The starting design was a 73-residue, three-helix minibinder against a BFN domain-containing protein from Methanosarcinales. The target sequence may cover only one domain.

Target: MANEEGVREVFVKGIFLVNMLGGTSPAVLLEDEDGLVIPIHIGQAEALSIDTVIRNETLPRPITHDLLVAILERMEVKIDSVFIDDKIDNIYYARLVLNDGGKHMEFDARPSDCIAIALRTGAHIMISEDLIISDAVSKDLLKGARSLSLY

Starting design: QYVKLDEETYRRGLKEAKEALMALAINDPKGYQEFFQAVIEAYKERPEDDFVRLLIEALQDVEVIKAAYGIEQ

The two are predicted to dock like this:
Amino acid sequence: MANEEGVREVFVKGIFLVNMLGGTSPAVLLEDEDGLVIPIHIGQAEALSIDTVIRNETLPRPITHDLLVAILERMEVKIDSVFIDDKIDNIYYARLVLNDGGKHMEFDARPSDCIAIALRTGAHIMISEDLIISDAVSKDLLKGARSLSLY
Amino acid sequence: QYVKLDEETYRRGLKEAKEALMALAINDPKGYQEFFQAVIEAYKERPEDDFVRLLIEALQDVEVIKAAYGIEQ
């Protein structure tokens, strides 16, 4: 829903691999409740971190995001939300919003790190409506293709 | 000779390219594949051309969406 802050909640659809330029590069696909989807291309380590949580897998050793979340939990700092709210020179930017006893602190962070942390903590992943409007693709295009194949 | 685009033009072109390439992939998969390969070759020759880079970025997004929703050639 368009809310008072001009942001929209998105959910992680999954990690997908693209093989175009001589190598495999991962992307995380985000989807809102209206079927708008937006890929964010990320690094291999961040993709593994996100994919591990999605698949509910346990790795032999904790990775960086596990350690970060454990530190925040031990310090009793909560994460309210993460926001993907800017794109400059084709790079997405995000903010991590922490809540320490009612005091909010914001940190600039990569979207991939914010997503990895949000999945581990249950925080909401928010994206600006402007970015959805400018960058997302509607799944309705896919339904049109399926309808044509039934004809 | 490399094309340079300002940020607004690049972002508008990217959105239009993603939508057009998504439609092409659905309606003319062979044409999509031929275009895909042509862009790859153009990128090898002119990696700093903004129009070529725009098309690479659009194709990368389209390929993710194809993989996610099972659109195969």

Binder helix 3 lay across the target's strands, with V64, I65, A67 and A68 on a hydrophobic patch that included target F16, L29, V37 and P39. Helices 2 and 3 flanked target M20 and L21, while helix 1 followed the target's helix-and-loop stretch from I133 to A145. All structures and binding outcomes here came from computation, and none was measured. Each candidate mutated the running best binder and was compared with it.

## Candidate 1

E19D in helix 1 and E45N in helix 2 replaced glutamates that had no steady target contact. The pair was predicted to be beneficial and became the running best. D19 hydrogen-bonded to target S138, including its backbone, and packed on L141, while N45 stayed clear. The shorter carboxylate may have suited that loop in this pose, but its effect was not isolated.

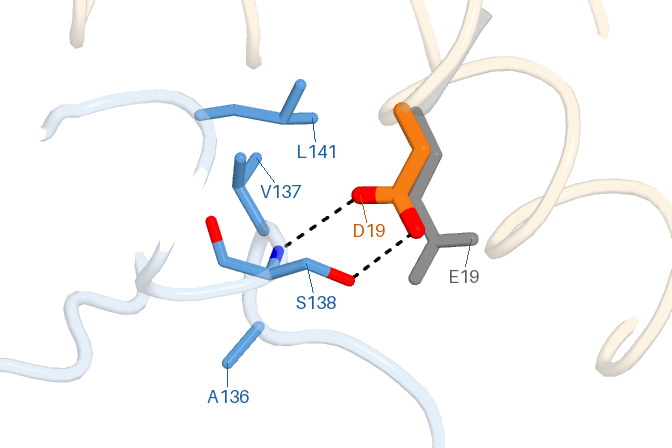
E19D near target S138 and L141, with the old side chain gray, the new one orange and target residues blue. Throughout, dashed lines are the polar contacts of just the one model drawn; the discussion ignores those that don't recur across predictions.

## Candidate 2

R11Q changed an arginine that hydrogen-bonded to the backbone of target K87. F36Y and I65M changed residues resting on target M20 and on V37 and V137, respectively. Together they were predicted to be strongly deleterious. Y36 and M65 kept their partners, but Q11 only grazed the target, and binder D19 lost its backbone bond to target S138. Weaker anchoring of helix 1 was one possible cause.

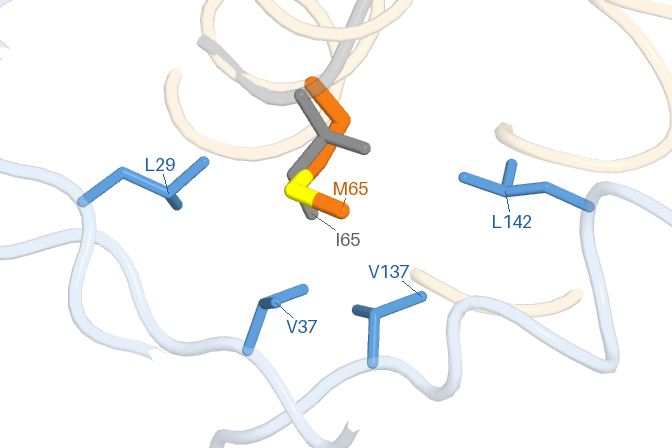
I65M with target L29, V37, V137 and L142.

## Candidate 3

E63S and A68S altered helix 3, where E63 touched target V18, and A68 packed on target F16 and shared a backbone hydrogen bond with L148. The change was predicted to be strongly deleterious, and no reliable binding pose emerged. A hydroxyl against the aromatic ring may have been costly to bury, though losing E63 could also have mattered.

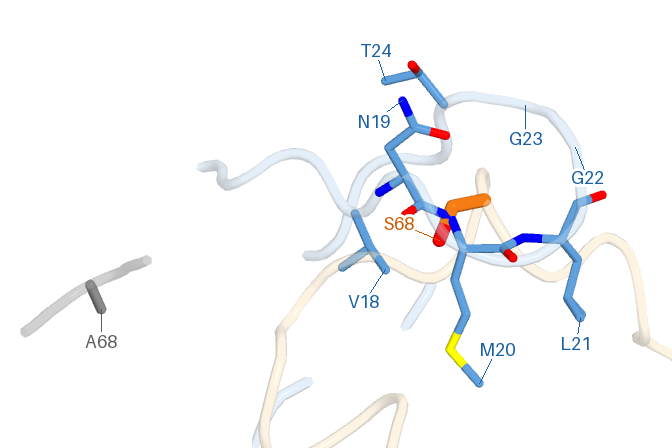
A68S overlaid on the earlier design's pose, with target V18 through T24.

## Candidate 4

D19I replaced the aspartate that bonded to target S138 and touched L141, and N45D changed a residue away from the target. The result was predicted to be neutral, so the running best stood. I19 kept only L141, while binder K18 and I26 picked up target V137 and L142. Nonpolar packing may have offset the lost hydrogen bonds.

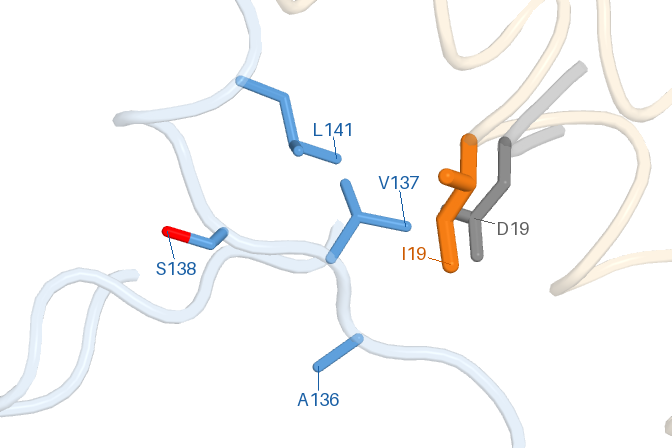
D19I with target A136, V137, S138 and L141.

## Candidate 5

L14Q changed a leucine that only brushed target K87, and I65R changed the isoleucine on target V37 and V137. This candidate was predicted to be strongly deleterious and could not be placed reliably on the target. A charge among valines was a likely cause, although glutamine at 14 might also have loosened the binder's own fold.

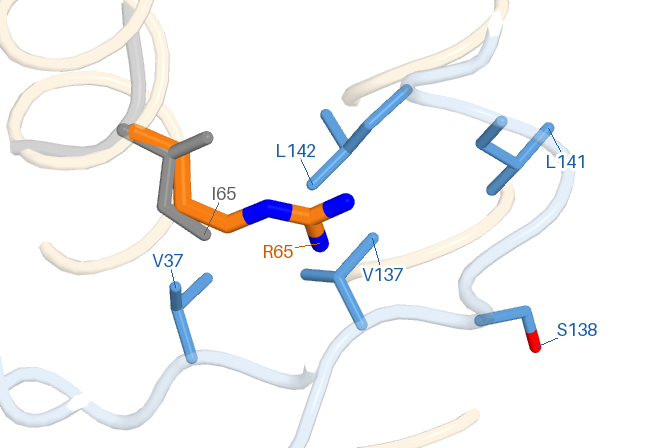
I65R overlaid on the earlier design's pose, near target V37, V137 and L142.

## Candidate 6

D19E, A23K, F51L and I56V came together. D19 had bonded to target S138 and packed on L141, which A23 grazed; F51 had no steady contact, and I56 lay on target M20 and L21. The set was predicted to be beneficial and was carried forward. The restored E19 packed on target V137 and L141, V56 kept its partners, and K23 and L51 added little or no contact. Binder K15 regained a bond to the backbone of target I133, and K18 reached V137. Helix 1 may have seated better, but no single mutation could be credited.

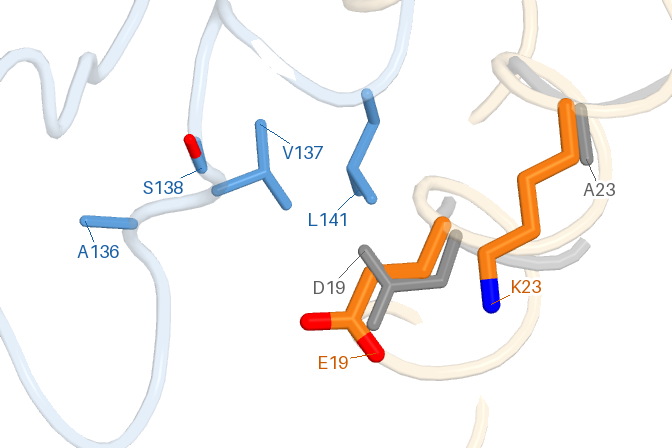
D19E and A23K with target A136, V137, S138 and L141.

## Candidate 7

The mutations were E7K, M22F, Q60H and I71K. E7 had bonded to the backbone of target D89 despite their like charges, M22 lay on target V137, L141 and L142, Q60 on V18, and I71 on L142. The combination was predicted to be strongly deleterious. H60 gained hydrogen bonds to target S25 and H41, but K7 and K71 made no steady contact and F22 lost L141. Lost packing around the target's leucines may have outweighed the new bonds.

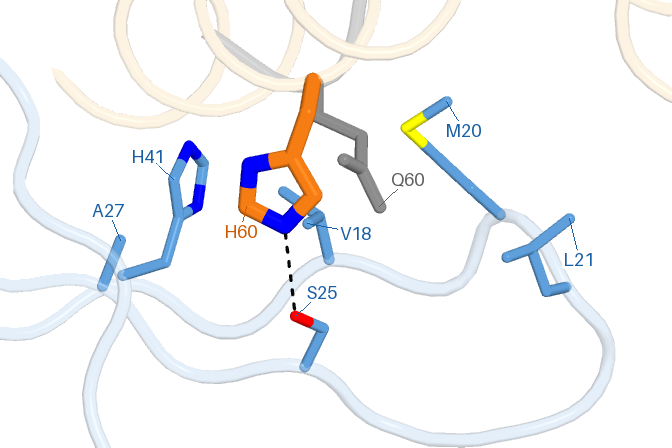
Q60H with target V18, M20, S25 and H41.

## Candidate 8

Y10H and E19D altered helix 1, where Y10 rested on target N90 and E19 on V137 and L141. They were predicted to be deleterious. H10 lost contact, D19 kept only L141, and binder K15 lost its bond to target I133. Aspartate did not recover the S138 bonds of candidate 1, suggesting that its value depended on the surrounding design.

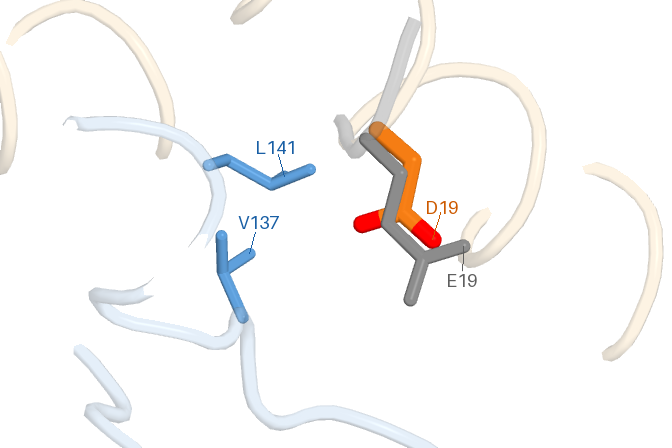
E19D beside target V137 and L141.

## Candidate 9

E19M replaced the glutamate on target V137 and L141, and N27H an asparagine that skimmed target A145. These mutations were predicted to be neutral and were not kept. M19 held the same partners, while H27 had none. In this background, reach seemed more important than charge at position 19.

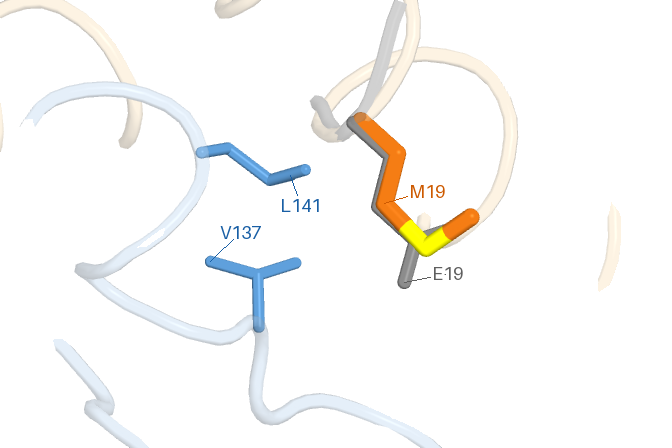
E19M beside target V137 and L141.

## Candidate 10

V56E and Y69D introduced acids into helix 3. V56 had sat on target M20 and L21, while Y69 packed on target K13, L29, V37 and K139 and hydrogen-bonded to E31. The pair was predicted to be strongly deleterious, leaving no trustworthy pose. Either could have been responsible: glutamate put charge against nonpolar side chains, and aspartate removed the ring while risking repulsion from target E31.

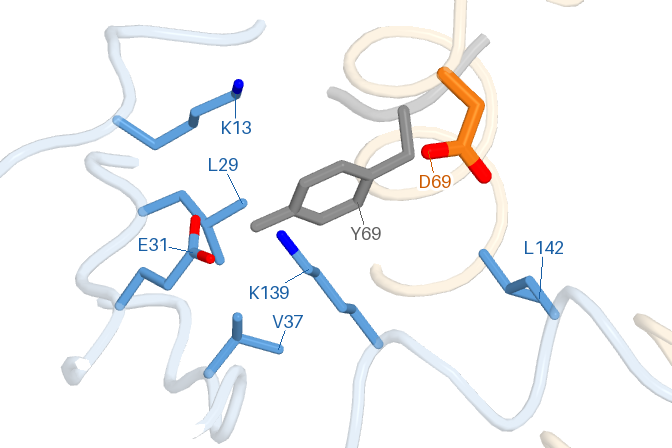
Y69D overlaid on the earlier design's pose, with target K13, L29, E31 and V37.

## Candidate 11

E8K changed a residue with no steady contact, I26T one on target L142, and I40E one on target M20. The trio was predicted to be beneficial and became the running best. T26 hydrogen-bonded to the backbone of target L142 and packed on L142 and G144. E40 kept target M20, added L21 and bonded to its backbone, while K8 remained free. Satisfying backbone groups without giving up packing plausibly helped, though the contributions were not separated.

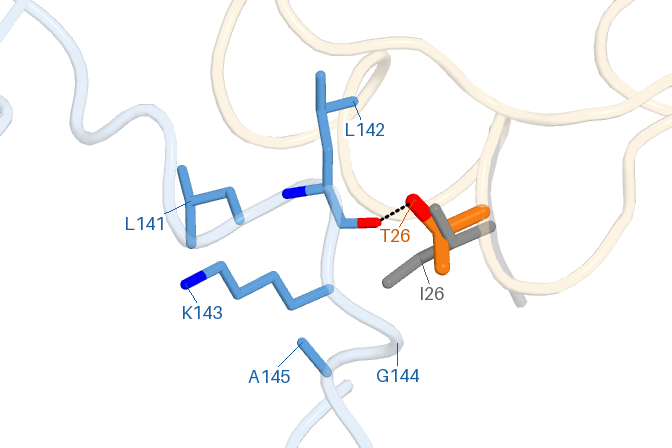
I26T with target L141 through A145.

## Candidate 12

E19D shortened the glutamate on target V137 and L141, and A67P replaced an alanine on target F16. This pairing was predicted to be deleterious. D19 again kept only L141, binder K15 again lost target I133, and P67 hardly reached F16. Shorter reach may have contributed, as may proline, which cannot donate a helical backbone hydrogen bond.

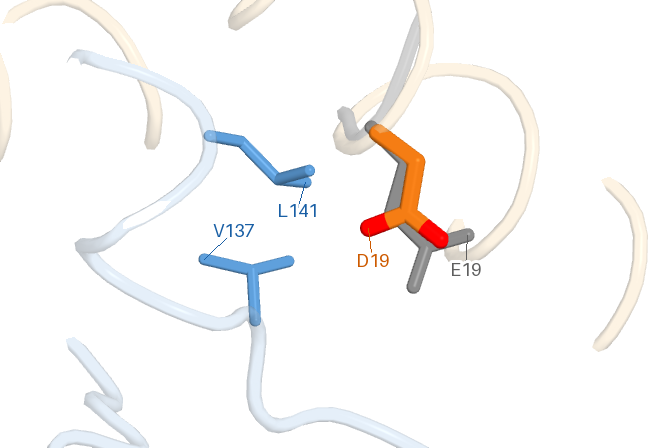
E19D with target V137 and L141.

## Candidate 13

K15R, K18R, K23L and N27R all fell in helix 1. K15 had bonded to the backbone of target I133 and A136, and K18 to that of D135 while touching V137. K23 lay on target L141, and N27 skimmed G144 and A145. The group was predicted to be strongly deleterious. R18 added a backbone bond to target S134 and L23 kept L141, but R15 lost its bonds and R27 made no contact. Binder R11 also lost a hydrogen bond to target S134 and a salt bridge to D135. The bulkier arginines may have disturbed this polar network despite preserving charge.

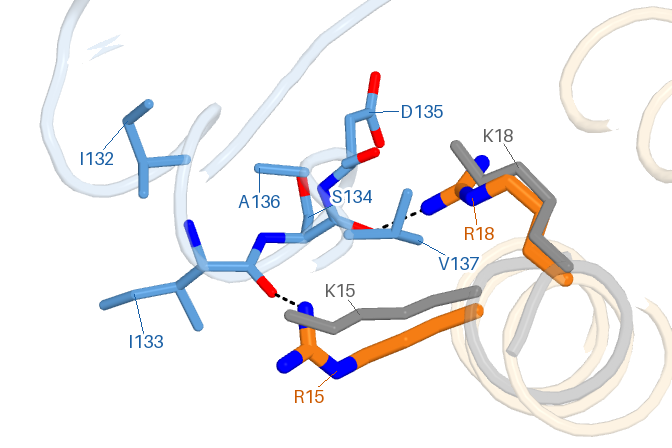
K15R and K18R with target I132 through V137.

## Candidate 14

N27G, Y43F, E63R and Y69N were combined. N27 and E63 had only grazed the target, Y43 touched target L21, and Y69 filled its site among target K13, L29, E31, V37 and K139. The outcome was predicted to be strongly deleterious, with no dependable pose. Loss of the Y69 ring, shared with candidate 10, was a plausible cause, but candidate 3 had also lost its pose with E63 replaced.

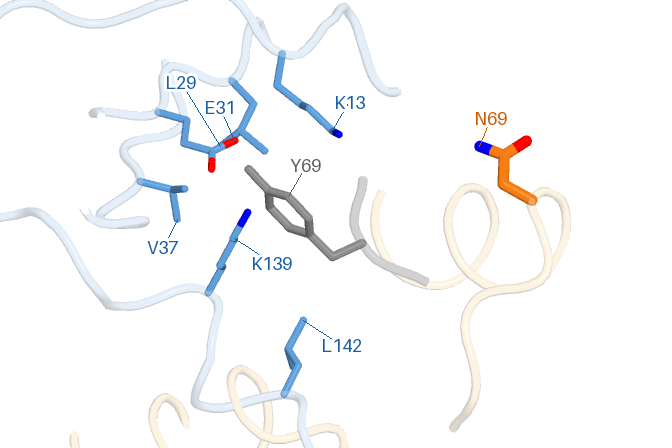
Y69N overlaid on the earlier design's pose, with target K13, L29, E31 and V37.

## Candidate 15

Y10L, K15V, T26Y and K66Y were tried together. Y10 had brushed target N90, K15 bonded to the backbone of target I133 and A136, T26 bonded to that of L142, and K66 packed on L142. The mutations were predicted to be deleterious. L10 lost contact and Y66 kept L142, while V15 merely packed on target S134 and D135, and Y26 on G144. Losing the backbone hydrogen bonds was a likely cost.

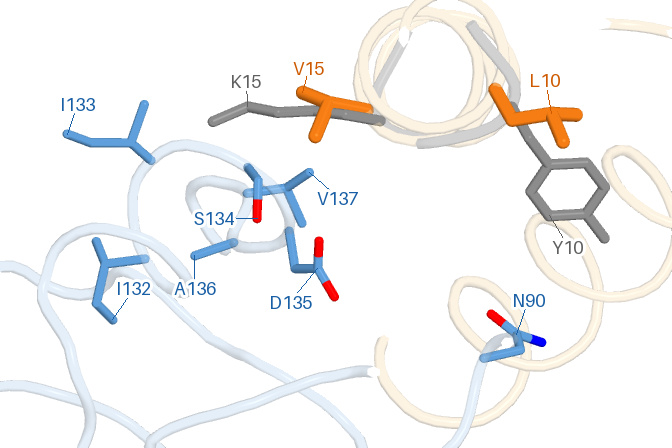
K15V and Y10L with target N90 and I132 through V137.

## Candidate 16

R11E reversed the charge of the arginine bonded to target S134 and D135. With it came F36L and V56K, both at residues on target M20, and I65M, at the isoleucine on target V37, P39 and L142. This set was predicted to be strongly deleterious. E11 only grazed S134, K56 shifted to L21, L36 kept M20, and M65 traded L142 for V137. The broken salt bridge and a charge beside target M20 were both plausible causes.

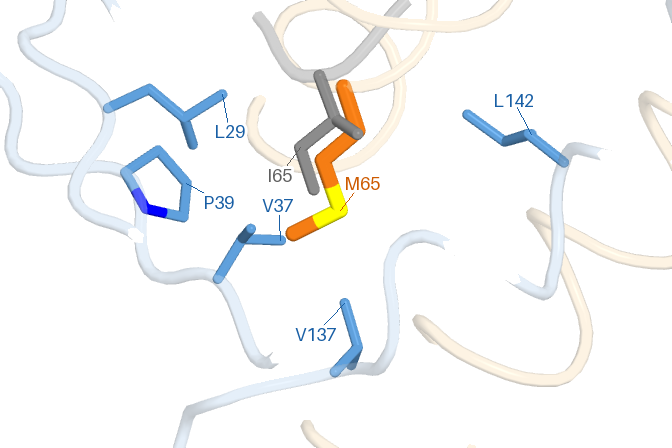
I65M with target V37, P39, V137 and L142.

## The final design

Candidate 11 was the overall best, predicted to bind far better than the start, with a confidently modelled interface. It carried E8K, A23K, I26T, I40E, E45N, F51L and I56V, with position 19 back at glutamate.

Final design: QYVKLDEKTYRRGLKEAKEALMKLATNDPKGYQEFFQAVEEAYKNRPEDDLVRLLVEALQDVEVIKAAYGIEQ

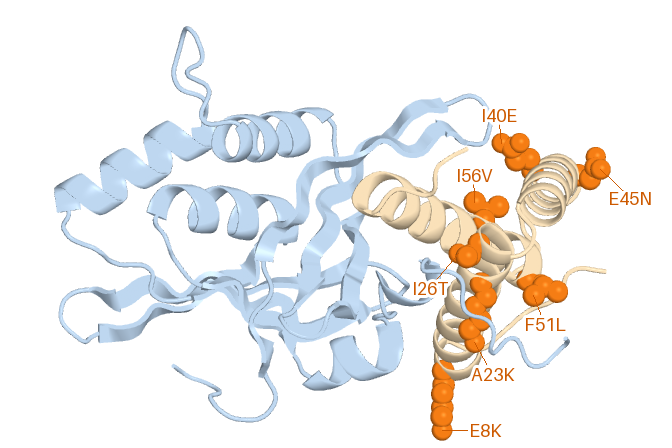
The final complex, with the target pale blue, the binder pale orange and side chains that differ from the start as orange spheres.

## What the target wanted

Because mutations came in groups, these preferences were inferred. The predictions favored compact nonpolar residues at binder positions 64, 65, 67 and 68 over the target's strands, and Y69 lying on target L29 and V37 while bonding to E31. Around target M20 they favored F36 and valine or isoleucine at 56. At the rim, they favored E40 and T26, which combined packing with hydrogen bonds to the target's backbone.

Along helix 1, the predictions favored R11 opposite target D135, lysines at 15 and 18 bonding to the backbone from target I133 to A136, and M22 against target L141 and L142. Position 19 was tolerant, with glutamate or methionine reaching target V137 and L141 in the later designs.

They disfavored designs with charge at 56 or 65, methionine at 65, proline at 67, serine at 68 or a small polar residue at 69, as well as those replacing R11, K15 or E63. New hydrogen bonds did not rescue candidates that gave up established contacts elsewhere.